Mutating a minibinder against bacterial RNA 2',3'-cyclic phosphodiesterase

The target is a bacterial RNA 2',3'-cyclic phosphodiesterase.

Target sequence: MRVFIAAIIPEEIKIEIDRYLKEIKPNWEGVKWEKYNKLHVTLKFLGGVEESSVEKIKSILEELVLPYSPFEMTILEFGGFPNLKNPRVLFIGLSENLKLLKLQGEIEERLEVLGFKKENRRFVPHVTVGRIKGRSKSRGIFPVPNNTHFFISQIAVMKSELYPEGSKHTPLSVFRLVK

Starting binder sequence: PMTIREMLQELAIVFRYEDFRDVADEISAFLDRSSSDDDMAAFIRSQLDDEDLNEFAREQFEEVLREAR

All structures and binding changes here are computed predictions, not experimental observations.

The first variant, L11M+F20Q, is likely neutral for binding relative to the reference, meaning the best design so far (here the starting binder). Binder Leu11, in helix 1, rests against target Arg88, while methionine finds no stable partner. The binder's loop residue Phe20 lies against target Arg131, and glutamine only grazes target Arg2. Binder Asp19 gains a salt bridge to Arg2, which may offset these losses and that of the salt bridge from binder Glu10 to target Arg135. Neither mutation is kept.

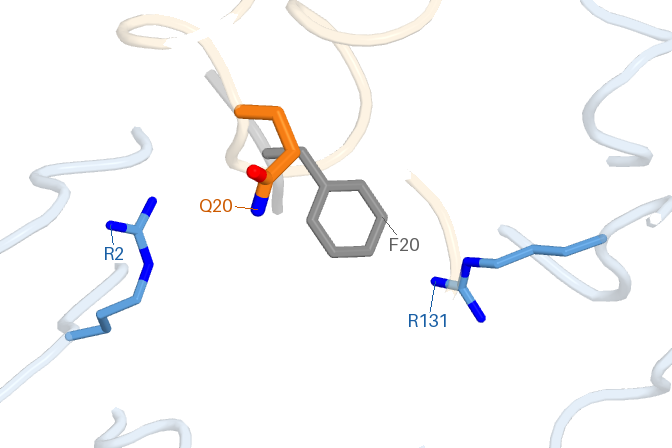
F20Q near target Arg2 and Arg131, with the old side chain in gray, the new one in orange and target residues in blue. Each close-up shows one of several predicted models, with close polar atoms joined by dashes; some don't hold up in repeat predictions, and the text doesn't count them.

With F20D+D22Q included, the binder is predicted to track the reference closely. Aspartate at 20 also leaves target Arg131 and only brushes Arg2. In binder helix 2, replacing Asp22 with neutral glutamine removes a salt bridge to target Arg2. Two polar replacements of Phe20 have now been tolerated, suggesting that its ring contributes little in this pose. The reference stands.

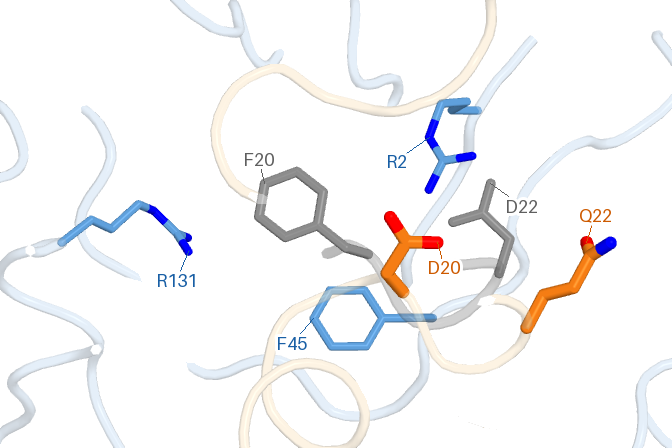
F20D and D22Q with target Arg2, Phe45 and Arg131.

Judged against the reference, V14M+D19L confers greatly diminished predicted binding. Binder Val14, in helix 1, nestles among target Phe81, Arg88 and Val89, and the longer methionine loses Phe81. In the binder loop, Leu19 keeps the backbone hydrogen bond to target Arg2 and the contact with Phe45, and adds Phe4 and Thr42. Elsewhere, binder Phe56 loses target Arg88. Poor fit at 14 or the missing negative charge near Arg2 could be responsible, and both mutations are dropped.

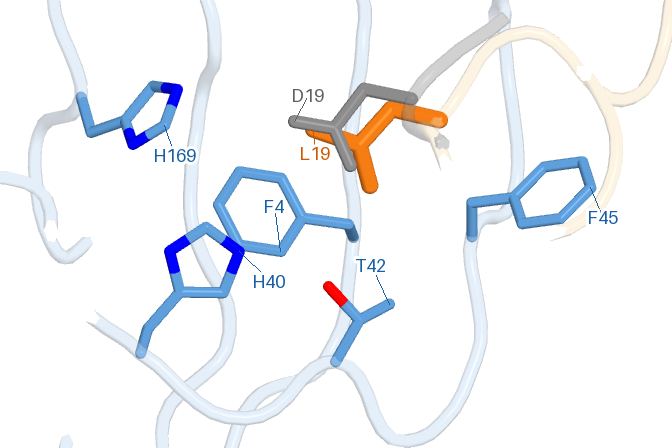
D19L among target Phe4, His40, Thr42, Phe45 and His169.

In silico, L11M+Y17I should lower affinity for the target. Met11 makes only glancing contact with target Arg88. Binder Tyr17, in helix 1, spans target Phe81 and Val124, whereas the shorter, branched isoleucine reaches only Phe81. Since L11M was tolerated alongside F20Q, the loss of the aromatic ring is the likelier cause. The reference is unchanged.

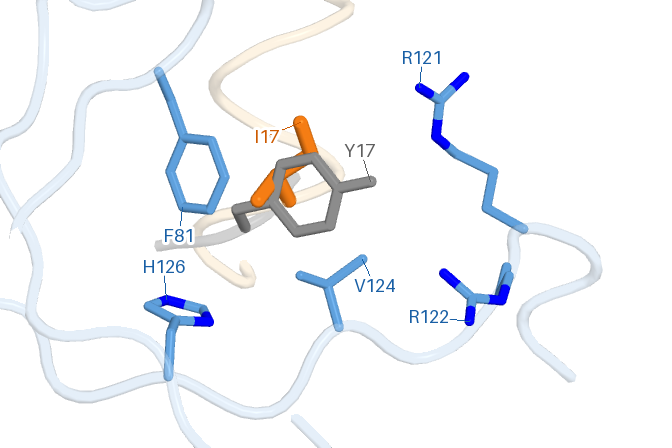
Y17I with target Phe81, Arg121, Arg122, Val124 and His126.

E10K+E63A is predicted to weaken binding severely. In the reference, binder Glu10 in helix 1 touches target Pro82 and forms salt bridges with Arg88 and Arg135, while binder Glu63 in helix 4 lies against target Gly134. The variant cannot be placed reliably on the target, so its contacts are unknown. Lysine would plausibly be repelled by the arginines, though removing Glu63 may also matter. The pair is discarded.

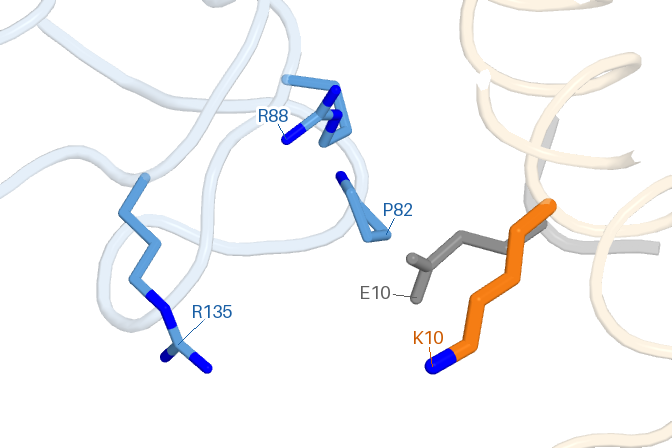
E10K beside target Pro82, Arg88 and Arg135.

E10M+E67K is likely to be strongly detrimental to binding relative to the reference. Binder Met10 still touches target Pro82 and Arg88 but cannot form salt bridges, and neighboring Leu11 loses its contact with Arg88. In helix 4, binder Glu67 only skims target Arg135, and lysine there has no lasting contact. Both mutations make the binder more positive near target arginines, which may explain the decline. Neither is retained.

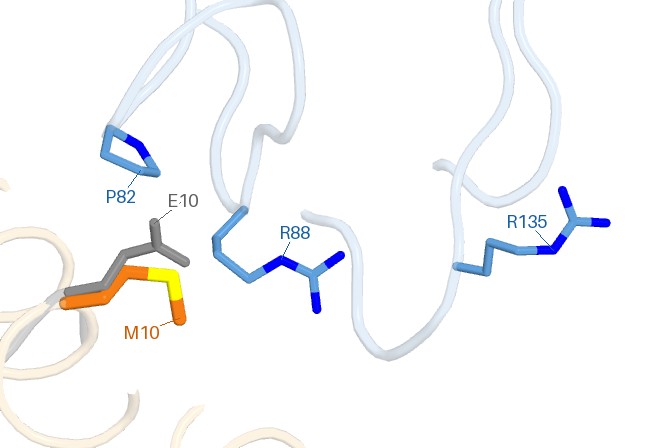
E10M with target Pro82, Arg88 and Arg135.

As long as it carries E10M+F56K, the binder is expected to fall far short of the reference. No dependable bound structure emerges. Besides removing the Glu10 charge, this variant replaces binder Phe56, whose ring in helix 4 lies against target Arg88, Val89 and Arg131. An aromatic face suits arginine side chains and valine, whereas lysine probably brings repulsion. The two effects cannot be separated, and the reference stays.

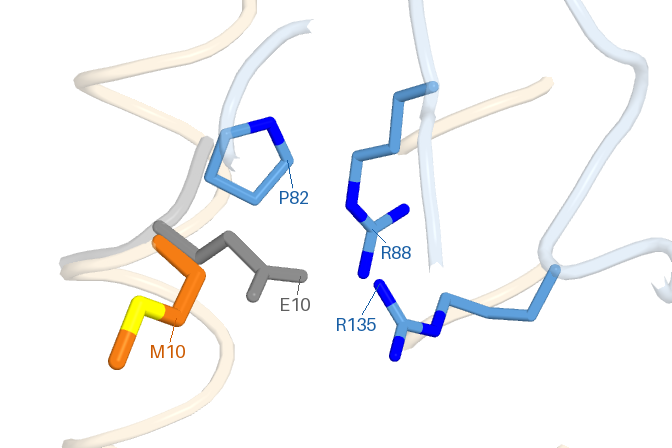
E10M, with the variant laid onto the earlier design's pose, near target Pro82, Arg88 and Arg135.

Compared with the reference, E59A+Q60N gives diminished predicted binding. Both sites are in binder helix 4. Ala59 still touches target Lys133, as glutamate did, but offers it no opposite charge. Binder Gln60 hydrogen bonds to target Arg88 and the backbone of Ile132; asparagine, one carbon shorter, holds Arg88 but misses Ile132. Lost reach or lost charge may outweigh the new contacts from binder Glu55 and Phe56 to target Lys133 and Ile132, respectively. The variant is set aside.

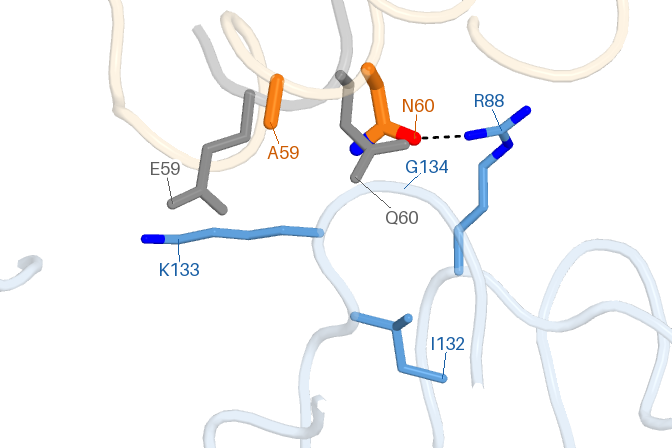
Q60N and E59A with target Arg88, Ile132, Lys133 and Gly134.

In silico, E10K+I13F should sharply lower affinity, and the variant has no trustworthy placement on the target. Binder Ile13, in helix 1, has only marginal contact with target Arg121 in the reference, and the effect of a bulkier ring there is unknown. Every variant lacking Glu10 has fared much worse, which points to its negative charge, although it is never mutated alone. The reference holds.

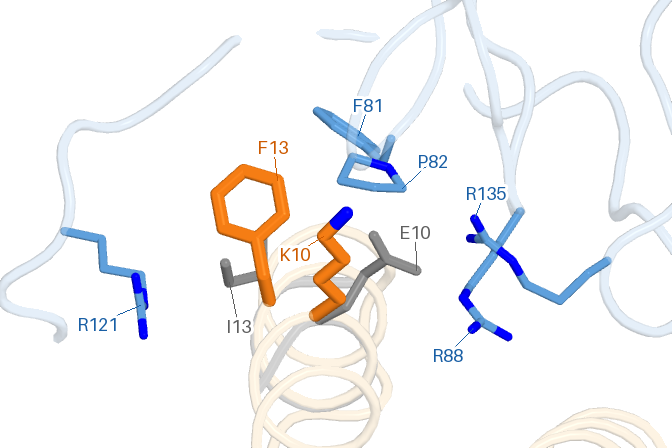
E10K and I13F, with the variant laid onto the earlier design's pose, near target Phe81, Pro82, Arg88, Arg121 and Arg135.

R21H+N54H improves predicted binding. Binder Arg21, in helix 2, touches target Phe45 and forms a salt bridge with Glu119, but also sits near the positive Lys44. Histidine, mostly neutral, keeps Phe45 and gives up both charge interactions. At binder loop position 54, contact shifts from target Leu162 with asparagine to Gly166 with histidine. Relief of repulsion may help, though either mutation could supply the gain. The salt bridge from binder Glu10 to target Arg135 disappears here too, so it seems dispensable. This variant becomes the reference.

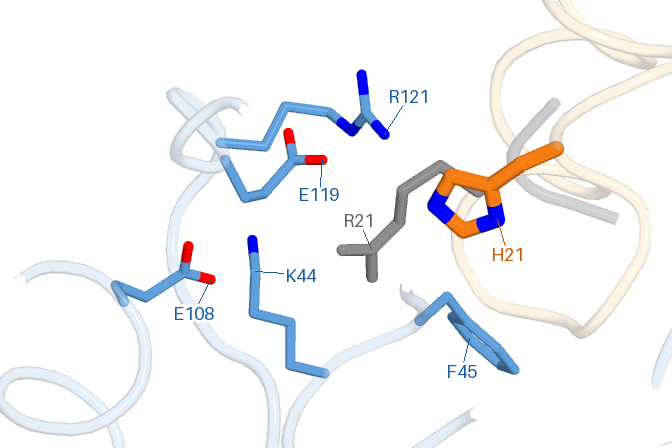
R21H with target Lys44, Phe45, Glu108, Glu119 and Arg121.

R16S+E55N is likely beneficial for binding relative to the new reference. Binder Arg16, in helix 1, presses against the like-charged target Arg121, while the small, neutral serine only brushes Arg121 and Phe45. In helix 4, binder Glu55 has a salt bridge to target Lys32 but also touches the acidic Glu165. Asparagine leaves both, keeps the backbone-to-backbone hydrogen bond with target Pro164, and adds side-chain contact and hydrogen bonding to that residue's backbone.

Nearby, binder Tyr17 gains a hydrogen bond to the backbone of target Arg122 and binder Phe20 settles against target Leu162, although binder Glu18 loses a hydrogen bond to target His126. Less like-charge contact and a closer fit plausibly account for the gain. Both mutations join R21H+N54H in the reference.

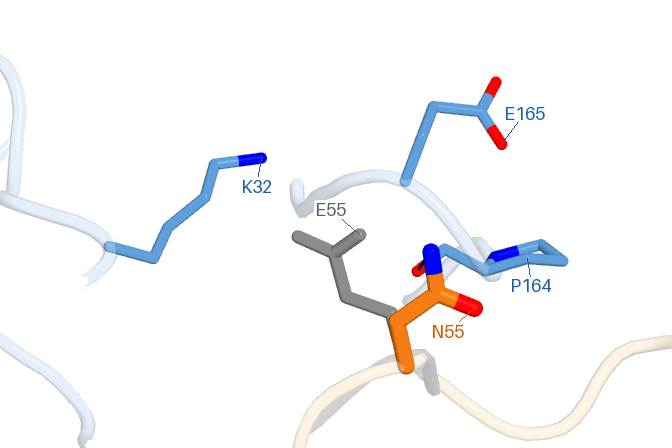
E55N with target Lys32, Pro164 and Glu165.

With Y17N+E59G present, the binder is expected to underperform the reference by a wide margin. Binder Tyr17 now contacts target Phe81, Val124 and His126 and bonds to the Arg122 backbone. Asparagine is left with Phe81 and a backbone hydrogen bond to His126. Binder Gly59 scarcely reaches target Lys133 and may loosen helix 4, as glycine tends to do. Binder Asp19 also loses a hydrogen bond to target Ser160. As with Y17I, the result is consistent with a need for the large ring. Neither mutation is adopted.

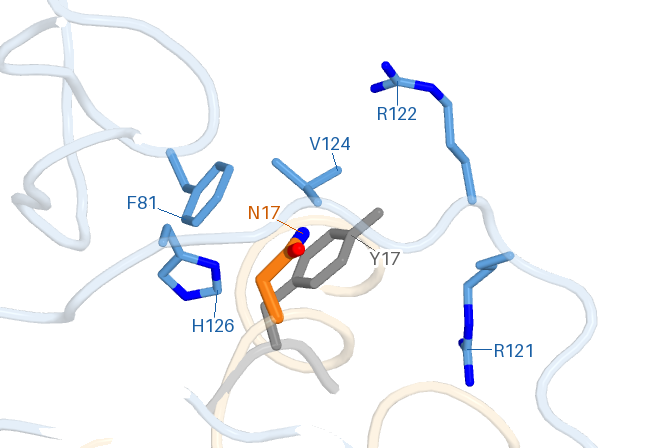
Y17N with target Phe81, Arg121, Arg122, Val124 and His126.

Measured against the reference in the model, H21R+F56W confers diminished predicted binding. Restoring binder Arg21 recovers the salt bridge to target Glu119. Binder Trp56 keeps the contacts with target Arg88, Val89 and Arg131 and adds a hydrogen bond to the Ile132 backbone. These local gains do not explain the decline, but binder Tyr17 loses its bond to target Arg122, and binder Asp19 loses its salt bridge to target Arg2 and its bond to Ser160. Either larger side chain may be shifting the pose. His21 and Phe56 stay.

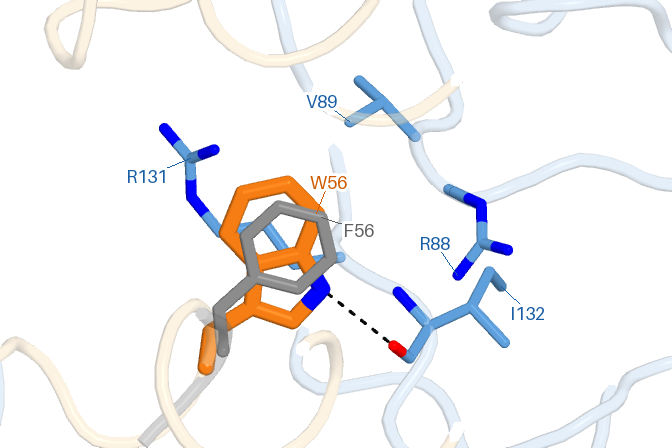
F56W with target Arg88, Val89, Arg131 and Ile132.

In silico, L53G+E63A should lower affinity greatly. The binder's loop residue Leu53 only skims target Pro164, and glycine similarly skims Tyr163 and Pro164. Binder Glu63 lies against target Arg135 in this reference, while alanine touches Gly134 instead. Binder Tyr17 again loses its bond to target Arg122. These changes seem modest for so large a drop; losing a negative charge near Arg135 or making the loop more flexible may contribute. The pair is dropped.

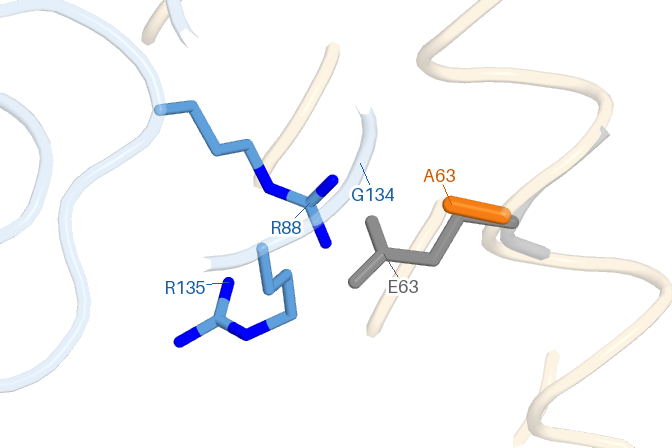
E63A with target Arg88, Gly134 and Arg135.

Y17N+Q60N weakens predicted binding drastically, leaving no reliable bound arrangement. It shortens both binder Tyr17, which covers target Phe81, Val124 and His126, and binder Gln60, which links target Arg88 with the Ile132 backbone. Each mutation has appeared in an earlier weaker variant, and together they may undermine the hold of both helix 1 and helix 4. The reference is retained.

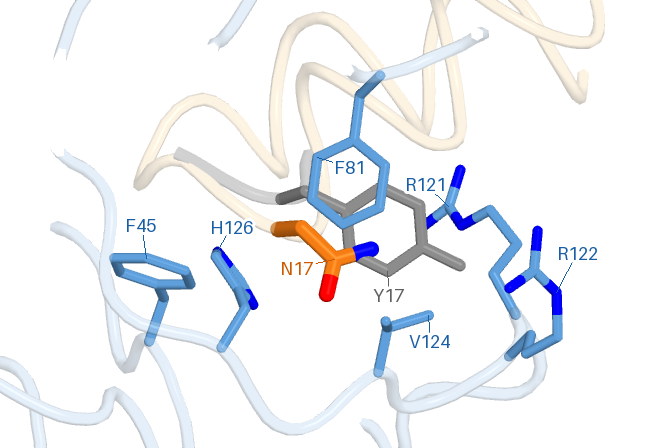
Y17N with target Phe45, Phe81, Arg121, Arg122, Val124 and His126.

The best design overall is R16S+R21H+N54H+E55N. It has a confidently modelled interface and is predicted to bind far better than the starting binder.

Final binder sequence: PMTIREMLQELAIVFSYEDFHDVADEISAFLDRSSSDDDMAAFIRSQLDDEDLHNFAREQFEEVLREAR

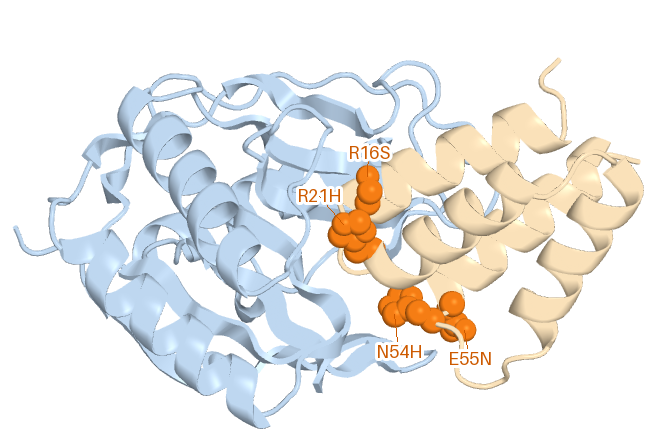
The final complex, with the target in pale blue, the binder in pale orange and the side chains that differ from the start as orange spheres.

Although every mutation was tested as part of a pair, the predictions favor a binder that meets this arginine-rich surface with acidic and neutral residues. They favor binder Glu10 against target Arg88, Asp19 by Arg2 and Ser160, and Glu63 near Arg135, with Glu59 beside Lys133 less clearly supported. Binder Glu18 pairs with target Arg131 and Thr128 but is never mutated. The nonpolar contacts appear to need a compact Val14 at target Phe81, Arg88 and Val89, a large aromatic Tyr17 across Phe81, Val124 and His126, and Phe56 against Arg88, Val89 and Arg131. Binder Gln60 has the length to bond with both target Arg88 and the Ile132 backbone.

The predictions also favor binder Ser16 and His21 in place of arginines near target Arg121 and Lys44, and His54 and Asn55 along the target's Pro164 to Gly166 stretch. Binder positions 11, 20 and 22 appear tolerant, at least in the starting design. They disfavor positive charge facing the target's arginines, removal of Glu10 or Glu63, shorter side chains at binder positions 17 and 60, and possibly glycine at 53 or 59. Added local contact, as with binder Leu19 or Trp56, does not by itself secure better predicted binding.